Student: A phenylalanine near the target's C-terminus lies against several binder side chains at once. The target is the DUF4019 domain-containing protein from Desulfomicrobium orale: MFLFSFAHSEQKTNDMQIFTANEWLFLIDNGEYGKSWERTSAYFKEAVTEQSWILTLNGFRKPLGKVIQRRMDKMEQVDSLPGAPDGKYTVVTFSTTFEKKEAAIETLTFVLDKDKTWKAAGYFVK

The starting minibinder is: QPPKTFEEEVAEREEEFAREFLARLLRRLRAPENGEDDEDDELGPISREELIQVLKALIIATPTNNEIFRDALAELQ

Computed backbone of the complex, before any changes:
């Protein structure tokens, strides 16, 4: 017999990840790119300077304009990602319409830090 | 090759946006002229070093799918 309570248990424990994702998106939506970098994991900060992150978001995100609407599609927890340190990760996808890009998909990645808080570990739009 | 599912076709659109973004970055590297700007392009002229840093940032920020950025970085180095 398989354990089929994963979805209910996962939903209850996902509230912090959903809150964290929406908080980070608020910073990005409002162009607070430096503050968005402050919320990243130690690994992300070691690999990506604040200035590089701001330049990167100015390159691909800022030209898309304001968010018209956004809907979370999926949240998935995984224990590894290719090329990233081992750890607990949450990958969240949203279907988003921007002023200058319809039918976009935003993918966010968070890692569980040693202090049991989720830190930002990735963001891109497609 | 088996025919692609709808989900696989959606994934191919992801790759298209990344390629278009890379093409825009490469144009900004080559052509900071005296002047006419593209109003949709917030980045402006970009140095080779800045492009390398952007690609490194994108690789880290896309752990689920970053091959296109890794390939672009390898071409620059």
């Amino acid at each position: 017999m398989f354990l089929f309570s994963f979805a209910h248990s996962e939903q209850k424990t996902n509230d912090m990840q959903i809150f964290t994702a929406n908080e980070w998106l608020f910073l990005i939506d409002n162009g607070e790119y430096g503050k968005s970098w402050e919320r990243t994991s130690a690994y992300f900060k070691e690999a990506v300077t604040e200035q590089s992150w701001i330049l990167t978001l100015n390159g691909f995100r800022k030209p898309l304009g304001k968010v018209i609407q956004r809907r979370m599609d999926k949240m998935e927890q995984v224990d590894s990602l290719p090329g990233a340190p081992d750890g607990k990760y949450t990958v969240v996808t949203f279907s988003t319409t921007f002023e200058k890009k319809e039918a976009a998909i935003e993918t966010l990645t968070f890692v569980l830090d040693k202090d049991k808080t989720w830190k930002a570990a990735g963001y891109f739009v497609k | 090759q088996p025919p692609k599912t709808f989900e696989e076709e959606v994934a191919e659109r992801e790759e298209e946006f990344a390629r278009e973004f890379l093409a825009r970055l490469l144009r900004r590297l080559r052509a900071p002229e005296n002047g006419e700007d593209d109003e949709d392009d917030e980045l402006g002229p970009i140095s080779r070093e800045e492009l390398i840093q952007v690609l490194k940032a994108l690789i880290i920020a896309t752990p689920t799918n970053n091959e296109i950025f890794r390939d672009a970085l390898a071409e620059l180095q």

Tutor: That is target Phe124, on a strand. Beside it, the binder's first two helices cover a helical patch including target Val48, Trp53, Thr56 and Phe60. These structures and all the binding effects, however believable, are predictions rather than measurements.

Student: What comes of giving the binder glutamine in place of Glu14 and leucine in place of Ala57?

Tutor: Predicted affinity is far lower, so the start remains the incumbent, our best so far. Position 14 loses its salt bridge to target Lys126, the bulkier Leu57 reaches target Trp53, and the binder shifts. Either mutation could be responsible.

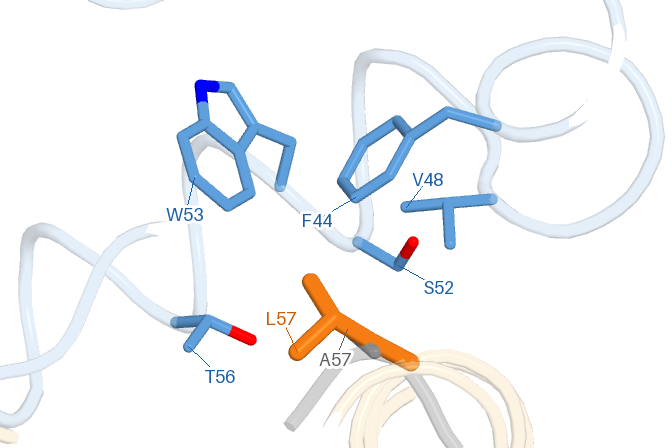
Leucine (new, orange) in place of Ala57 (old, gray), with target Val48, Trp53 and Thr56 in blue. The close-ups each come from a single predicted structure, whose polar contacts are dashed; the discussion ignores those that don't recur across predictions.

Student: And proline in place of Thr64?

Tutor: It ranks about level and is not kept. This loop position trades target Val91 for Leu81 and Pro82, perhaps an even exchange of nonpolar contacts.

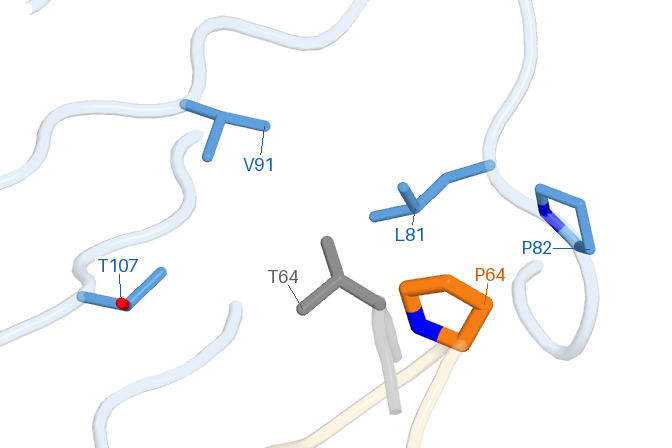
Proline in place of Thr64, near target Leu81, Pro82 and Val91.

Student: Tyrosine in place of Phe69?

Tutor: The design underperforms badly in silico. Phe69, in the third helix, rests against target Phe124, whereas the mutant has no reliable placement. The added hydroxyl may be costly to bury.

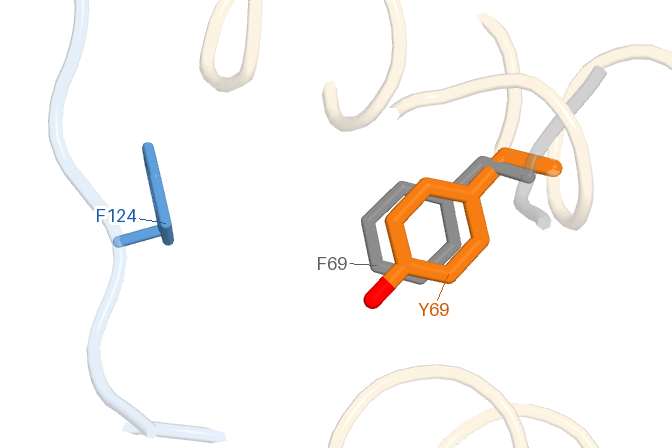
Tyrosine in place of Phe69, beside target Phe124.

Student: What about alanine in place of Val10, with valine in place of Ile60?

Tutor: Computed binding goes up, making this the incumbent. Position 10 has no lasting contact either way. The smaller Val60 leaves target Tyr43 but keeps Phe44, Ala47 and Val48, while binder Pro63 gains a backbone hydrogen bond to target Gly83. That bond may help, but neither mutation can be credited alone.

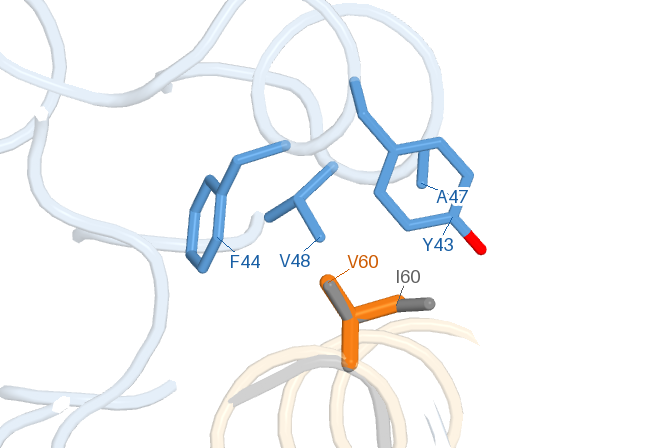
Valine in place of Ile60, among target Tyr43, Phe44, Ala47 and Val48.

Student: Glycine in place of Ala61 and serine in place of Pro63?

Tutor: This ranks far worse, and its position on the target becomes uncertain. Ala61 touches target Trp53 and Pro63 touches target Leu81, and their backbones hydrogen-bond to target Tyr123 and Gly83 respectively. More flexible residues may loosen that arrangement.

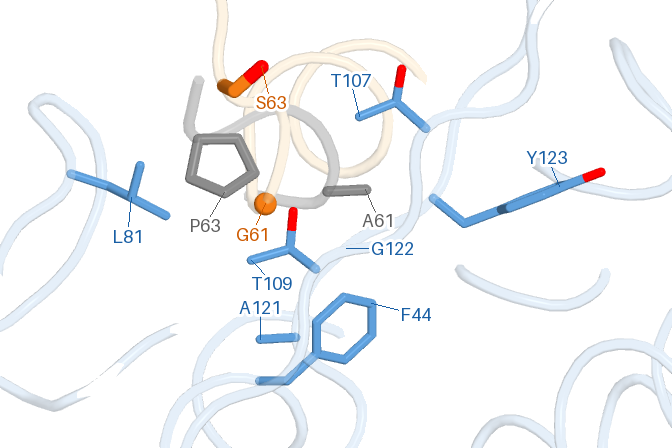
Glycine and serine in place of Ala61 and Pro63, overlaid on the earlier pose near target Leu81 and Tyr123.

Student: Asparagine in place of Phe21, plus arginine in place of Glu50?

Tutor: That is a much poorer predicted binder. The pose moves, position 21 leaves target Gly59 and Phe60, and position 50 swaps target Leu55 for Tyr43 and a salt bridge with Glu46. The new charge pair apparently cannot offset the lost packing.

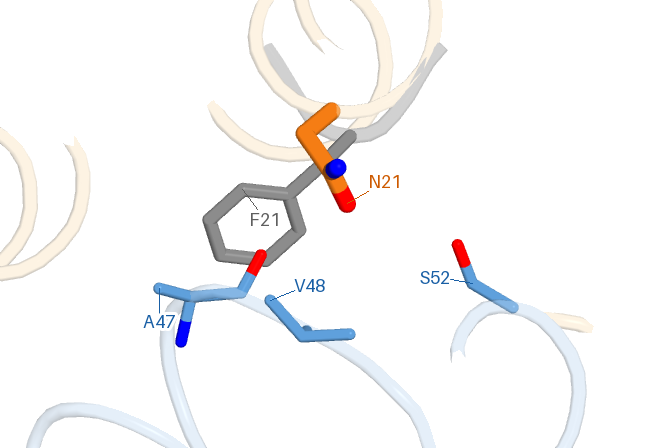
Asparagine in place of Phe21, near target Ala47, Val48 and Ser52, with the old binder overlaid on the new pose.

Student: Alanine in place of Pro32?

Tutor: It outperforms the incumbent in silico and is carried forward. Neither residue holds a target contact, so contacts don't explain it. Alanine may suit the first helix better.

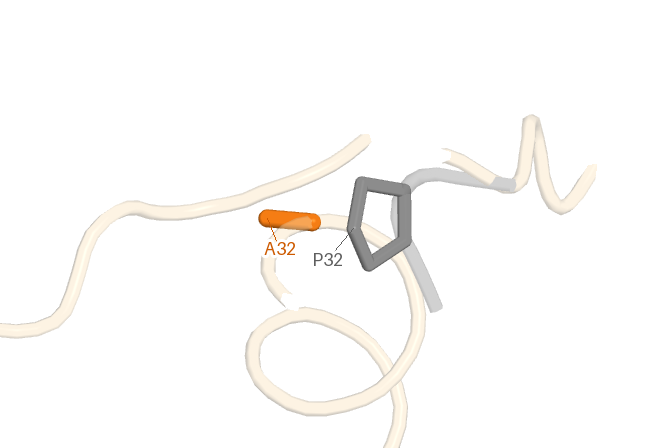
Alanine in place of Pro32, with no target residue nearby.

Student: How about glycine in place of Leu43 and glutamate in place of Ala61?

Tutor: Computed binding falls steeply, leaving no dependable pose. Glycine removes the side chain lying on target Gly59, and glutamate brings bulk and charge where alanine meets target Phe44 and Trp53. Both could hurt.

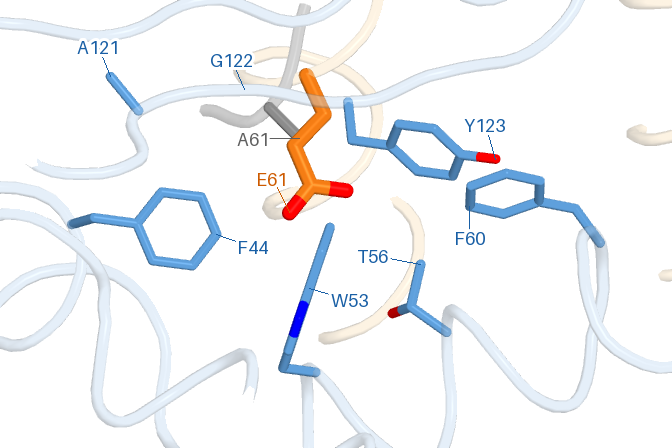
Glutamate in place of Ala61, overlaid on the earlier pose near target Phe44, Trp53 and Tyr123.

Student: Aspartate in place of Glu42 and arginine in place of Ala57?

Tutor: Predicted affinity is much lower, with no convincing placement. Glu42 has no persistent contact in the incumbent, while Ala57 sits against target Val48. Crowding by arginine is the likelier cause, though it is not isolated.

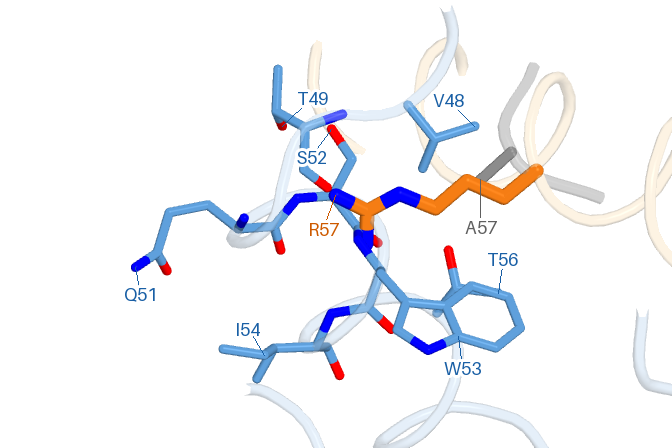
Arginine in place of Ala57, overlaid on the earlier pose near target Val48, Trp53 and Thr56.

Student: Serine in place of Thr64?

Tutor: It ranks far worse. Contact with target Val91 disappears, as does binder Pro63's bond to target Gly83. Proline found other nonpolar partners here, but serine finds none, which may explain the difference.

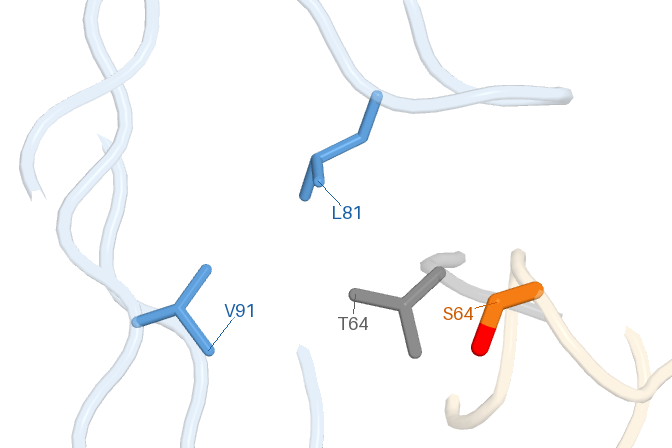
Serine in place of Thr64, near target Leu81 and Val91.

Student: Arginine in place of Phe21?

Tutor: Computed binding goes down. Arginine still touches target Phe60 and hydrogen-bonds to the backbone of target Gly59, but contacts along the first helix rearrange. This patch seems to prefer a nonpolar partner.

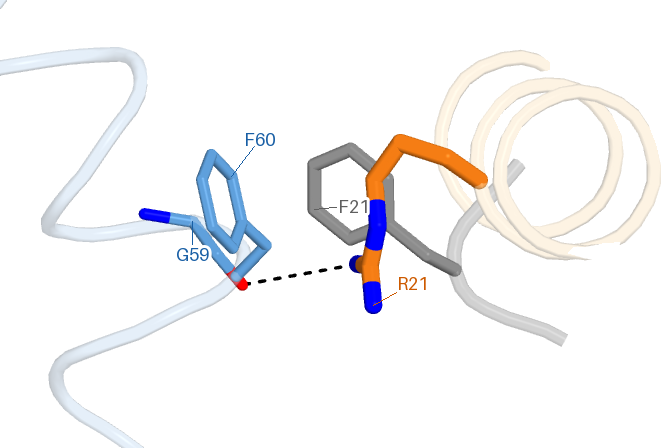
Arginine in place of Phe21, beside target Gly59 and Phe60.

Student: Glutamate in place of Gln53?

Tutor: Predicted affinity is essentially unchanged, so the incumbent stays. Glutamine only grazes target Ser52, while glutamate hydrogen-bonds to it, perhaps gaining little over bonding to water.

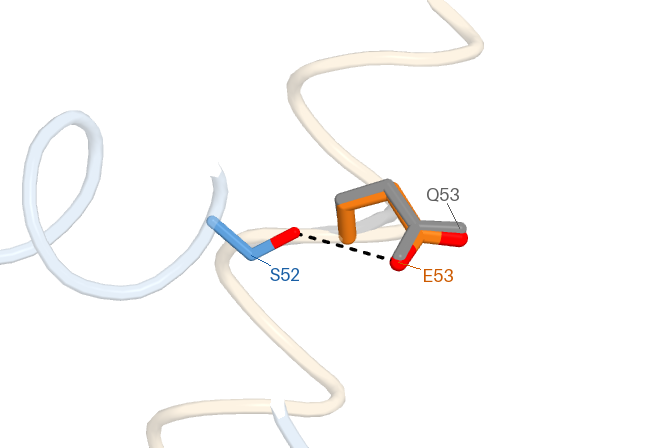
Glutamate in place of Gln53, beside target Ser52.

Student: Valine in place of Ala10, together with glutamine in place of Glu50?

Tutor: This is a better predicted binder and becomes the incumbent. The restored Val10 now meets target Thr107, and Gln50 keeps the contact with target Leu55. Binder Phe6 gains target Lys74, Glu76 and Val91, while binder Phe17 gives up some contacts. The first helix may sit more favorably, but the two mutations' shares are unknown.

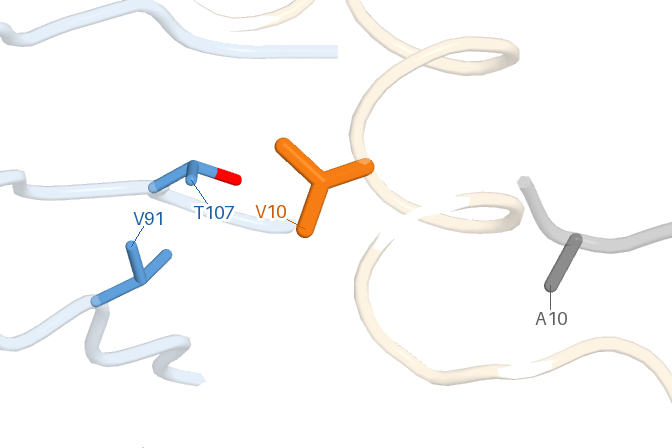
Valine in place of Ala10, near target Val91 and Thr107, with the old binder overlaid on the new pose.

Student: Lysine in place of Pro63?

Tutor: It underperforms in silico. Lysine keeps target Leu81 and bonds to the backbone of target Ala121, but loses target Thr109 and the Gly83 bond. Proline's ring probably helps shape this loop.

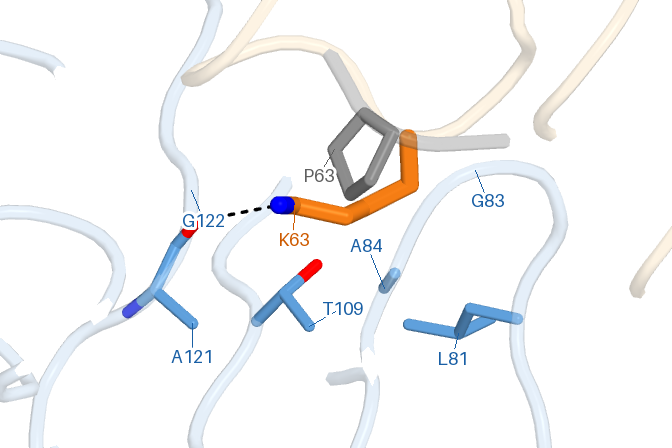
Lysine in place of Pro63, near target Leu81, Gly83, Thr109 and Ala121.

Student: Leucine in place of Phe21?

Tutor: Computed binding holds about steady, and the incumbent stands. Leucine loses target Gly59 but retains Phe60, suggesting that hydrophobicity matters more here than an aromatic ring.

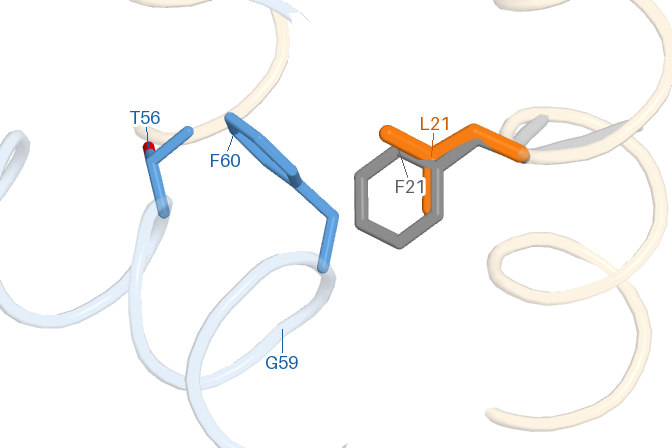
Leucine in place of Phe21, near target Thr56, Gly59 and Phe60.

Student: Glutamine in place of Phe6 and threonine in place of Val60?

Tutor: The design ranks worse. Position 6 lets go of target Lys74, Glu76, Val91 and Thr93, while Thr60 brings a hydroxyl to nonpolar target Phe44 and Val48. Either could account for the drop.

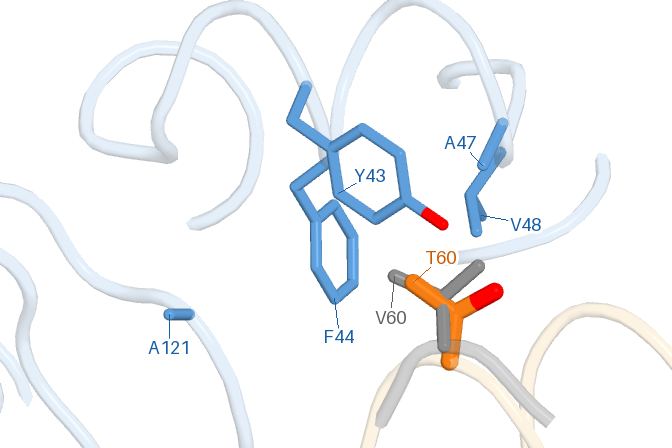
Threonine in place of Val60, near target Phe44, Ala47 and Val48.

Student: Which design is best overall?

Tutor: The one with alanine in place of Pro32, glutamine in place of Glu50 and valine in place of Ile60. It ranks far better than the start, and its interface is confidently predicted: QPPKTFEEEVAEREEEFAREFLARLLRRLRAAENGEDDEDDELGPISREQLIQVLKALIVATPTNNEIFRDALAELQ

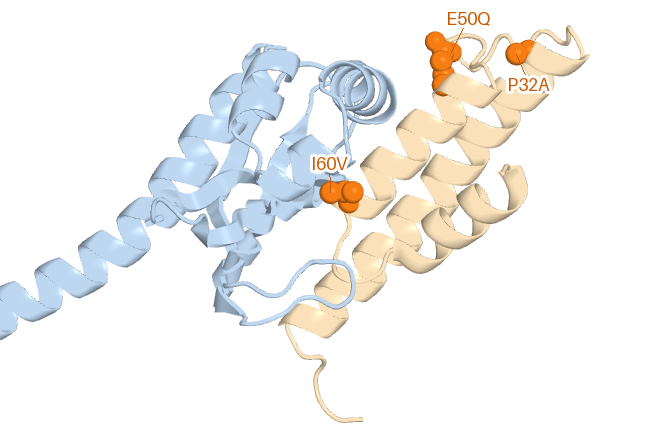
The final complex, with the target pale blue, the binder pale orange and side chains that differ from the start as orange spheres.

Student: So what does this target want from a binder?

Tutor: The predictions favor a mostly nonpolar face. On the first helix, Phe6 and Val10 cover the target's strands, Phe17 meets target Phe60 and Phe124, and position 21 takes phenylalanine or leucine. Binder Glu9 and Glu20 add salt bridges to target Lys74 and Lys126.

On the second helix they favor compact side chains, Ala57, Val60 and Ala61, against target Phe44, Val48 and Trp53. Binder Ala61 and Pro63 supply backbone hydrogen bonds to target Tyr123 and Gly83, and threonine or proline suits position 64.

They disfavor arginine at binder position 21, lysine at 63, serine at 64 and tyrosine at 69. Bulk or charge at 57 and 61 also looks worth avoiding, though that evidence comes only from paired mutations.